The surface that this 88-residue minibinder covered on large ribosomal subunit protein uL23 consisted of a largely hydrophobic strand, parts of the neighbouring helices and a loop near the C-terminus, with charged side chains around its edges. All structures and binding effects described here were inferred by computation, and none was measured.

The target sequence was: MATITDPRDIILAPVISEKSYGLIEDNVYTFVVHPDSNKTQIKIAIEKIFDVKVDSVNTANRQGKRKRTRTGFGKRKSTKRAIVKLAAGSKPIDLFGAPA

The starting binder sequence was: HLLDRMIEEVARLMERLMAMSPSARDYRRYLRALERTLRLIRRLKRRASGRMRRELMRMERDLFIYYKFYMALYKFHLEEMRARRAHQ

The predicted pose of the binder on its target:
């Protein structure tokens, strides 16, 4: 594959779940990432976008599931997720603050 | 109930927005759509109580995470543009 270099093409969306919320206090964040990205690309992209320091990245592939939405059928789509742990001295990623 | 129907309409809009994959050229328009939807949720939340209010609070929390995420991507885009000008 051609090399993916743009952080915005690597980090695609936050993962929002009760499990991912529970990991935030440990400075662990979960994102949907480009399927062709690797751990090094993901680390660099996160550090650039959020101006933080990453300790480690683990990836997991999620098989797409048929999803029923309120507007009809959800599409079946496989996703790649990255579980990102920040280094001890890093500032947190500011995604989970209270709305204004 | 009218409030229940309005909550269902906003939930559908929210699900549509969360399923989108905006590109950099669409970030500003997408962020405005998120802001409008957040304002709707907040308005409904002020009128709601009990179960409906708790559901709206969850919707607001989740959509705000998307807003902050794409705001960070947009800010990164703007900083890249500034860096390019400084290099010229």
């Amino acid at each position: 594959m051609a090399t993916i270099t743009d952080p915005r093409d690597i980090i695609l969306a936050p993962v929002i779940s009760e499990k991912s919320y529970g990991l935030i206090e440990d400075n662990v964040y979960t994102f949907v990432v480009h399927p062709d990205s690797n751990k090094t690309q993901i680390k660099i992209a996160i550090e650039k976008i959020f101006d933080v320091k990453v300790d480690s990245v683990n990836t997991a592939n999620r098989q797409g599931k048929r999803k029923r939405t309120r507007t009809g059928f959800g599409k079946r789509k496989s996703t790649k997720r990255a579980i990102v742990k920040l280094a001890a001295g890093s500032k947190p990623i500011d995604l989970f603050g209270a709305p204004a | 109930h009218l409030l229940d129907r309005m909550i269902e309409e906003v939930a559908r809009l929210m699900e549509r927005l969360m399923a989108m994959s905006p590109s950099a050229r669409d970030y500003r328009r997408y962020l405005r759509a998120l802001e409008r939807t957040l304002r709707l949720i907040r308005r409904l939340k002020r009128r709601a109580s009990g179960r409906m209010r708790r559901e709206l609070m969850r919707m607001e929390r989740d959509l705000f995470i998307y807003y902050k995420f794409y705001m960070a991507l947009y800010k990164f885009h703007l900083e890249e543009m500034r860096a390019r000008r400084a290099h010229q």

The starting binder engaged the target mainly through helix 3. Binder I65 and F69 lay on the hydrophobic patch around target P14. On one side of it, binder R61 and K68 formed salt bridges with target E18 and D94, respectively. On the other, binder L73, F76 and H77, with Y27 from helix 2, covered the region around target R8 and I49. Each round introduced mutations into the current lead, meaning the best design up to that point, and was judged against it.

With L73K in round 1, the binder was predicted to rank above the starting design. The leucine, in helix 3, had packed against target I49. Lysine kept that contact, also lay against target R8, and hydrogen-bonded to the backbone of target R8 and I11. Its aliphatic stem probably stood in for leucine while its amine reached backbone carbonyls. This variant became the current lead.

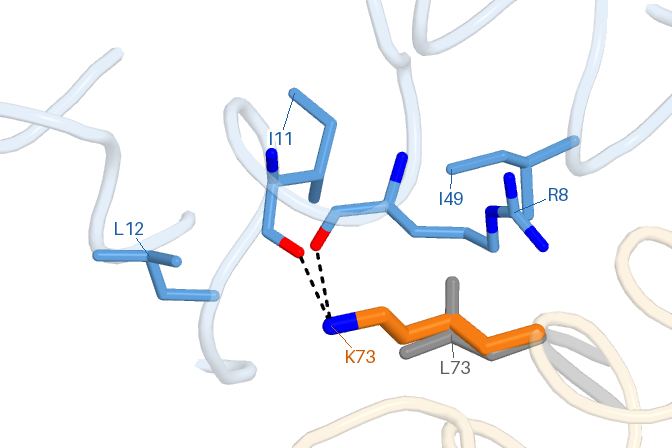
L73K is shown with the old side chain in gray, the new one in orange, and target R8, I11, L12 and I49 in blue. Throughout, dashed lines are the polar contacts of just the one model drawn; the discussion ignores those that don't recur across predictions.

For I65D+F69S+H77K+E80W in round 2, much weaker binding was computed, and the binder could not be placed reliably. In the current lead, I65 and F69 had covered the hydrophobic patch, H77 had hydrogen-bonded to target R8, and E80 had only grazed it. Putting a carboxylate and a small polar group on that patch was a plausible cause, although none of these helix 3 mutations was isolated.

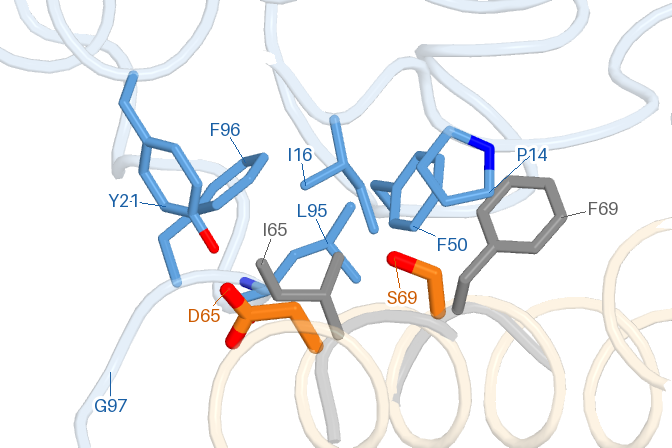
F69S and I65D are shown near target P14, I16, F50 and L95, with the variant laid onto the earlier design's pose.

The K73W variant of round 3 was expected to bind far less avidly than the current lead. Tryptophan still lay against target R8 and I49 but lacked the lysine's backbone hydrogen bonds, and binder Y27 lost its packing against R8. The bulky, rigid indole may have fitted this site poorly and disturbed its surroundings.

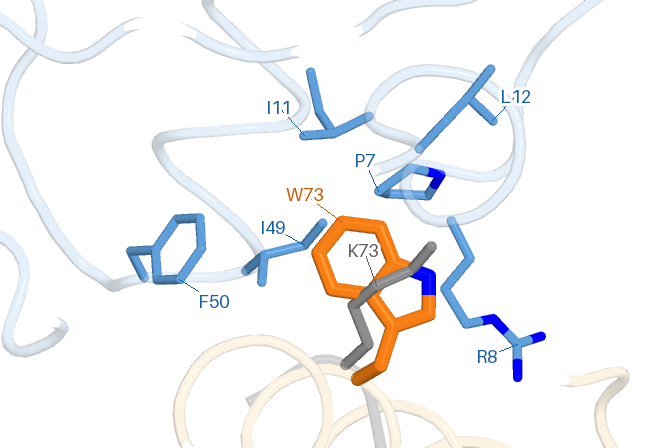
K73W is shown among target R8, I11, I49 and F50.

In round 4, the binder with D26E+I65T+K68R+K73L was predicted to outbind the current lead. Binder T65 retained packing against target P14, I16 and F96, gave up L95, and replaced packing against target Y21 with a hydrogen bond, as suits a side chain bearing both a methyl and a hydroxyl. Binder R68 preserved the lysine's contacts with target D94 and L95, while position 26, in helix 2, had no persistent contact before or after. The restored L73 gave up the backbone hydrogen bonds, and binder R61 lost its hydrogen bond to target Y21. The net gain could not be assigned to any one mutation, and all four were carried forward.

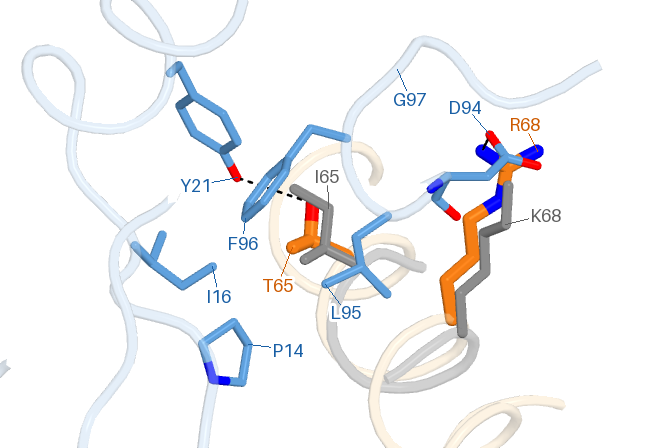
I65T and K68R are shown with target P14, I16, Y21, D94, L95 and F96.

R61I, in round 5, was flagged by the prediction as probably binding more loosely than the current lead. The arginine had reached from helix 3 to pair with target E18 and rest against target Y21. Isoleucine, shorter and uncharged, only brushed Y21, suggesting that this position benefited from length and positive charge.

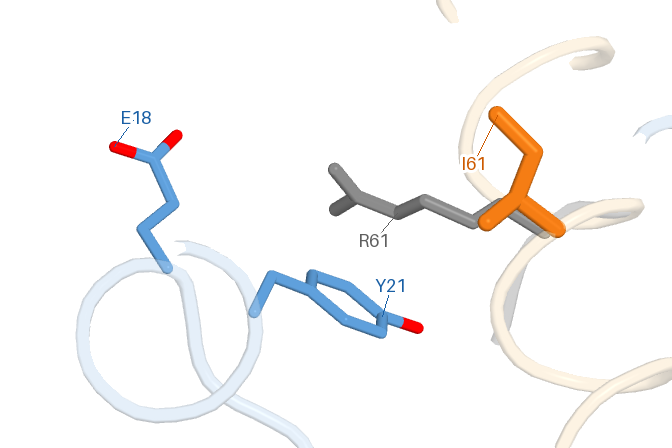
R61I is shown beside target E18 and Y21.

Modelled binding after S21N+L31F in round 6 was stronger. Binder S21, in the loop between helices 1 and 2, had made no lasting contact, whereas N21 hydrogen-bonded to target R8 and, through its backbone, to target D9. Binder M18 also gained packing against target L12, although R68 stopped packing against target D94. Binder position 31, in helix 2, had no regular contact in either form, so the newly engaged loop was the likelier, though unproven, source of the gain. Both mutations entered the current lead.

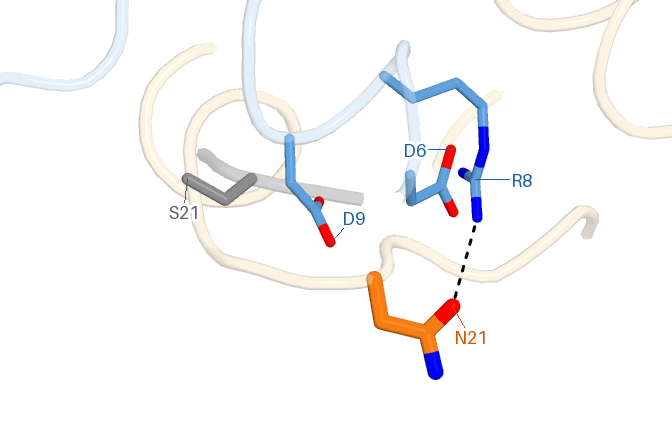
S21N is shown near target D6, R8 and D9, with the old binder laid onto the new pose.

With A19N+H77Y in round 7, the binder was predicted to rank below the current lead. Binder loop position 19 only skimmed target D9 before and after, and tyrosine at 77 packed against target R8 as histidine had. The contacts did not explain the decline.

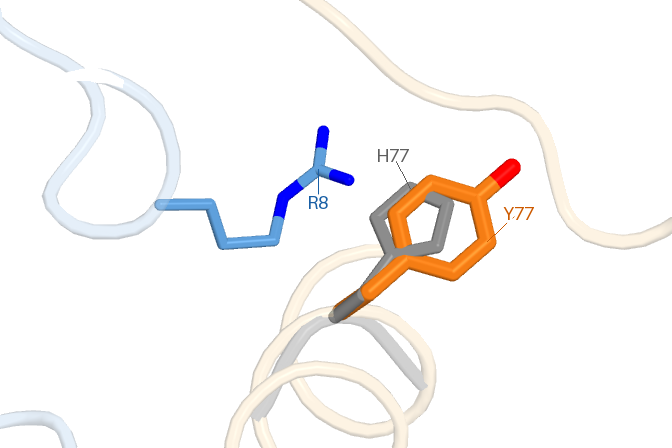
H77Y is shown beside target R8.

For M20P+Y27F+L73M+H77Y in round 8, computed binding was much weaker. Binder M73 and Y77 kept their predecessors' contacts. However, F27 lacked the hydroxyl and lost the hydrogen bond to target R8, and P20 scarcely reached target D9, against which methionine had packed. Binder N21 and P22 also lost their hydrogen bonds to R8. Removing the hydroxyl, constraining the loop with proline, or both could have loosened this network.

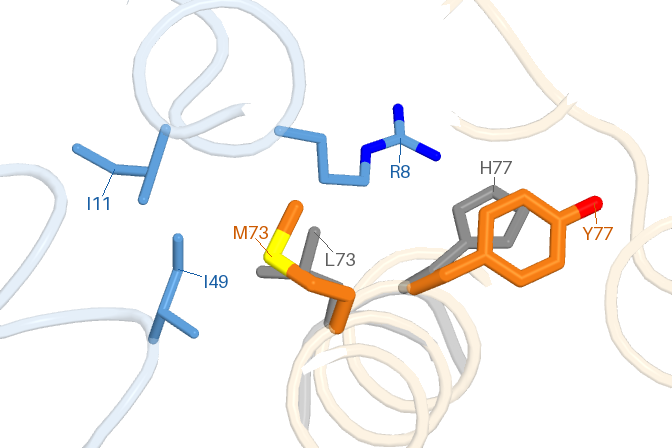
L73M and H77Y are shown with target R8, I11 and I49.

The N21Y variant of round 9 was expected to bind far less avidly than the current lead. The new tyrosine rested against target D9 but did not reproduce the asparagine's hydrogen bonds to R8 and D9. Binder P22 and Y27 also lost their hydrogen bonds to target R8, and binder F76 left target I49. A compact amide appeared to support an arrangement that a large ring could not.

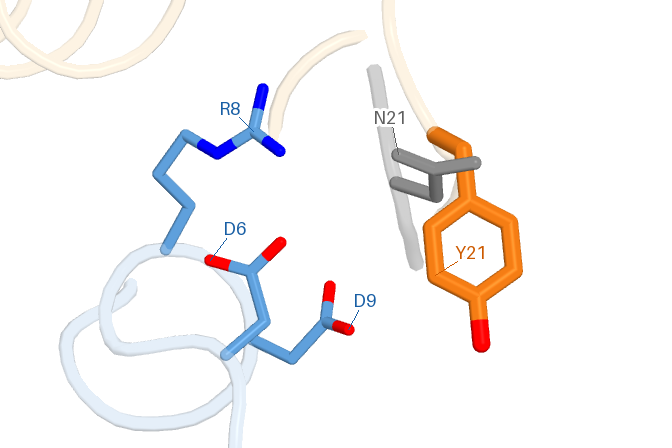
N21Y is shown near target D6, R8 and D9.

In round 10, the binder with K45I+L73V was predicted to match the current lead and was not retained. Valine packed against target R8 and I49, as leucine did in the current lead, and binder position 45, in helix 2, made no stable contact either way. Position 73 thus seemed to tolerate a smaller aliphatic side chain.

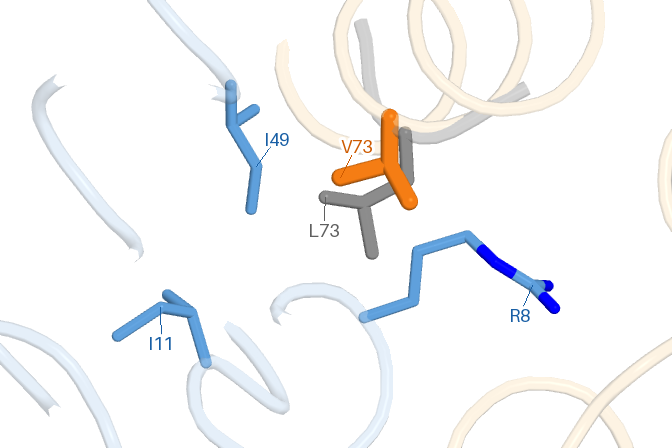
L73V is shown with target R8, I11 and I49.

Y27H, in round 11, was flagged as much looser in predicted binding than the current lead. Tyrosine had hydrogen-bonded to target R8, whereas histidine held no lasting contact. Binder M18 lost its packing against target A13, M20 its packing against D9, and N21 its hydrogen bond to R8. A new salt bridge between binder E80 and target R8 did not compensate. The longer reach of the phenolic hydroxyl may have helped to hold R8 against the binder loop.

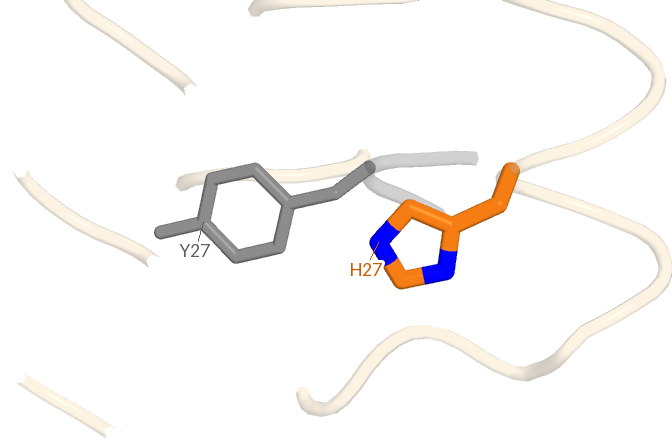
Y27H is shown with the old binder laid onto the new pose and no target residue near enough to be drawn.

Modelled binding after M20E+S49K+T65I+H77Y in round 12 was weaker. Where methionine had packed against target D9, binder E20 brought a like charge close to it. Binder I65 regained packing against target Y21 and L95, but neither it nor binder D62 now hydrogen-bonded to Y21. Binder loop position 49 remained without regular contact, and Y77 still lay against target R8. Repulsion and lost hydrogen bonds were both plausible causes and could not be separated.

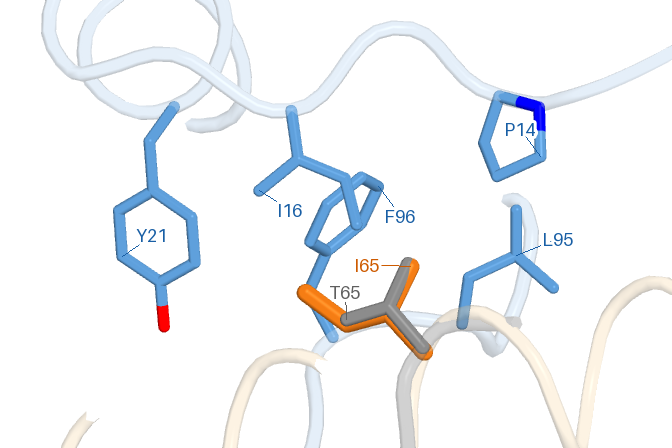
T65I is shown among target P14, I16, Y21, L95 and F96.

With R68L+F69R in round 13, the binder was predicted to rank far below the current lead, and no dependable binding geometry emerged. Binder R68 had paired with target D94, while F69 had nestled among target I11, L12, A13, P14, F31, F50 and L95. The mutations removed a charge beside an acid and introduced one at a nonpolar pocket, and either change could have been costly.

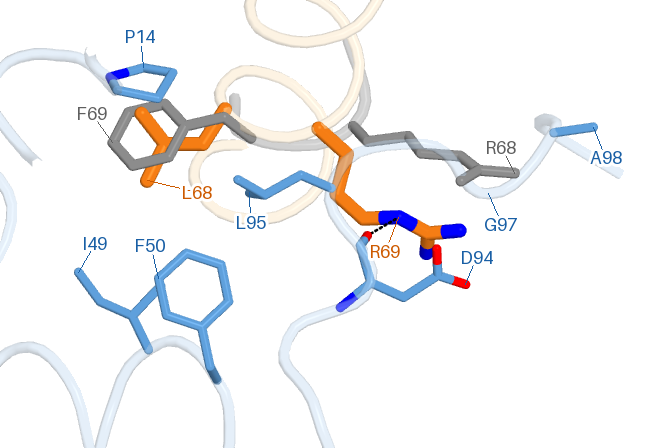
F69R and R68L are shown with target P14, F50, D94 and L95.

For E15A in round 14, computed binding was essentially unaltered. Neither glutamate nor alanine at this helix 1 position held a persistent target contact, consistent with the neutral result. The current lead was kept.

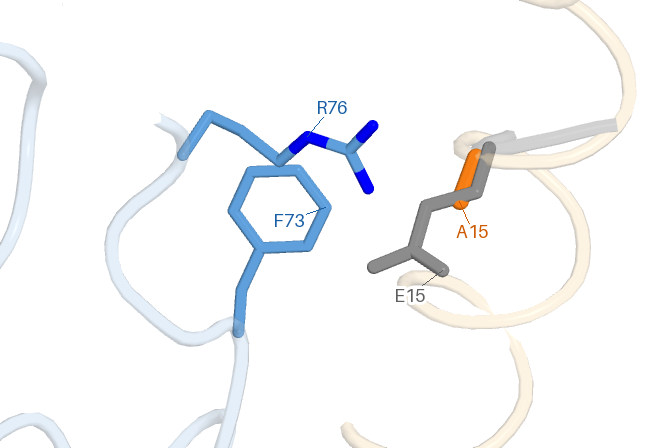
E15A is shown with target F73 and R76.

The N21Q+P22W+F69L+Y70L variant of round 15 was expected to bind far less avidly than the current lead, and its placement on the target was uncertain. Binder N21 and P22 had held target R8, F69 had occupied the hydrophobic pocket, and Y70 had hydrogen-bonded to the backbone of target L12. Larger loop residues, a smaller pocket residue and the missing hydroxyl could each have contributed.

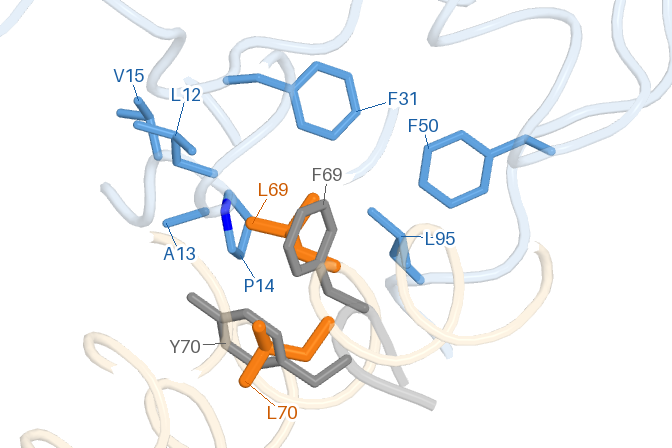
F69L and Y70L are shown near target L12, P14, F31 and F50, with the variant laid onto the earlier design's pose.

In round 16, the binder with A19K+E80R was predicted to match the current lead and was not adopted. Binder position 19 still only grazed target D9. Binder E80 had sat near the like charge of target D6, and R80 formed a salt bridge with D6 but approached the like charge of target R8. The new repulsion may have offset the new attraction.

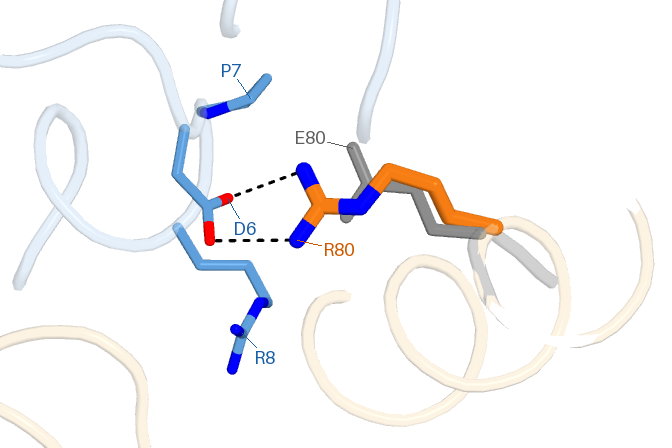
E80R is shown beside target D6, P7 and R8.

T65K+Y70R, in round 17, was flagged by the prediction as binding much more loosely than the current lead. Binder K65 packed across the hydrophobic patch and exchanged the hydrogen bond to target Y21 for one to the backbone of target V15. Binder R70 lost the tyrosine's bond to the target L12 backbone without finding another partner. Binder M18 also came away from target L12 and A13, and M20 from D9. These losses apparently outweighed the added contacts, though neither mutation was tested alone.

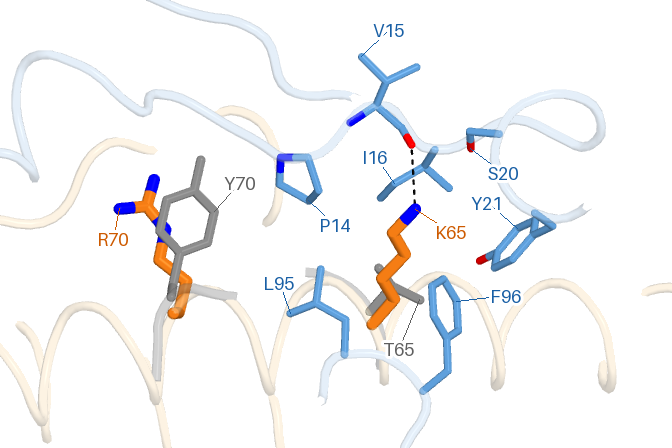
T65K and Y70R are shown with target P14, V15, I16, Y21 and F96.

Modelled binding after M18Y+D62I in round 18 was much weaker. Binder M18, in helix 1, had packed against target L12 and A13, whereas tyrosine made no stable contact. Binder I62 still touched target I16 but could not supply the aspartate's hydrogen bond to target Y21. The binder loop also lost M20 packing against target D9 and the N21 hydrogen bonds, suggesting a disturbance that spread beyond the mutated sites.

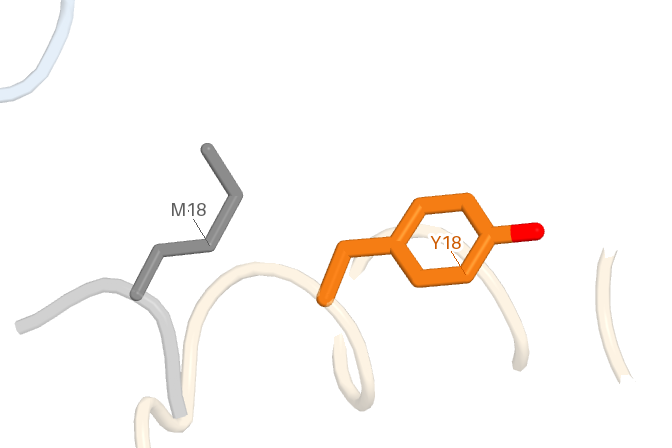
M18Y is shown with the old binder laid onto the new pose and no target residue within drawing distance.

With M18Y+H77E in round 19, the binder was predicted to rank far below the current lead. Here binder Y18 packed against target A13 and R76 but not L12. Binder E77 kept its packing against target R8 and added a salt bridge, while P22 lost its backbone hydrogen bond to R8. The recurrence of M18Y cast suspicion on replacing flexible methionine with a rigid ring, but a cost from H77E could not be excluded.

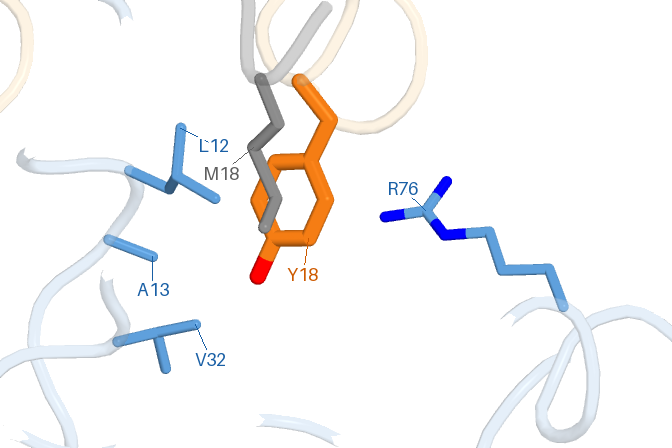
M18Y is shown with target L12, A13, V32 and R76.

The best design overall was that of round 6, which was predicted to bind far better than the starting design. It carried S21N+D26E+L31F+I65T+K68R, position 73 having returned to leucine.

Its sequence was: HLLDRMIEEVARLMERLMAMNPSAREYRRYFRALERTLRLIRRLKRRASGRMRRELMRMERDLFTYYRFYMALYKFHLEEMRARRAHQ

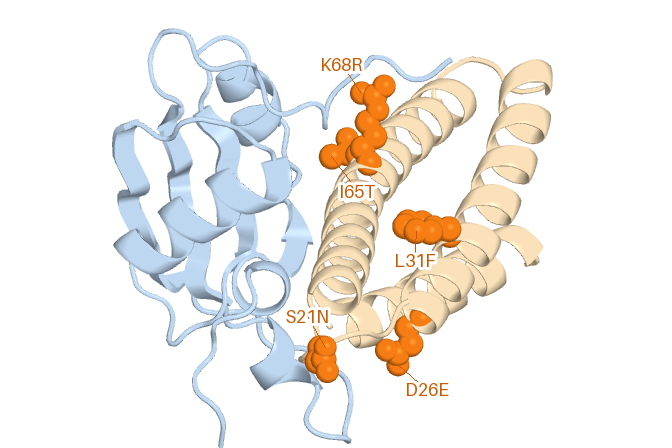
The whole final complex is shown with the target in pale blue, the binder in pale orange, and side chains that differ from the start as orange spheres.

Taken together, the predictions favored a helix with F69 in the pocket around target P14, F31 and F50, flanked by packing from binder Y66, A72 and F76, which were never varied. Around this centre they favored matched polar partners: binder R61 for target E18, a basic residue at 68 for D94, D62 and T65 for target Y21, and Y70 for the L12 backbone. Of these positions, only 61 was tested alone. At the edge formed by target R8 and D9, single mutations supported a compact amide at binder position 21 and a tyrosine at 27, while combined mutations suggested keeping M18, M20 and P22. Binder position 73 accepted leucine, valine or lysine, with lysine ahead of leucine in the starting background, but did not accept tryptophan.

The predictions disfavored a large ring at binder position 21, loss of the hydroxyl at 27, and a short nonpolar residue at 61. On the less direct evidence of combined mutations, they also disfavored replacing F69 or Y70, a charge at 65, an acid at 20 facing target D9, and tyrosine at 18 or 77. Variants that added a salt bridge at the rim brought no predicted gain, whereas those that lost hydrogen bonds from the binder loop to target R8 were consistently predicted to bind much more weakly.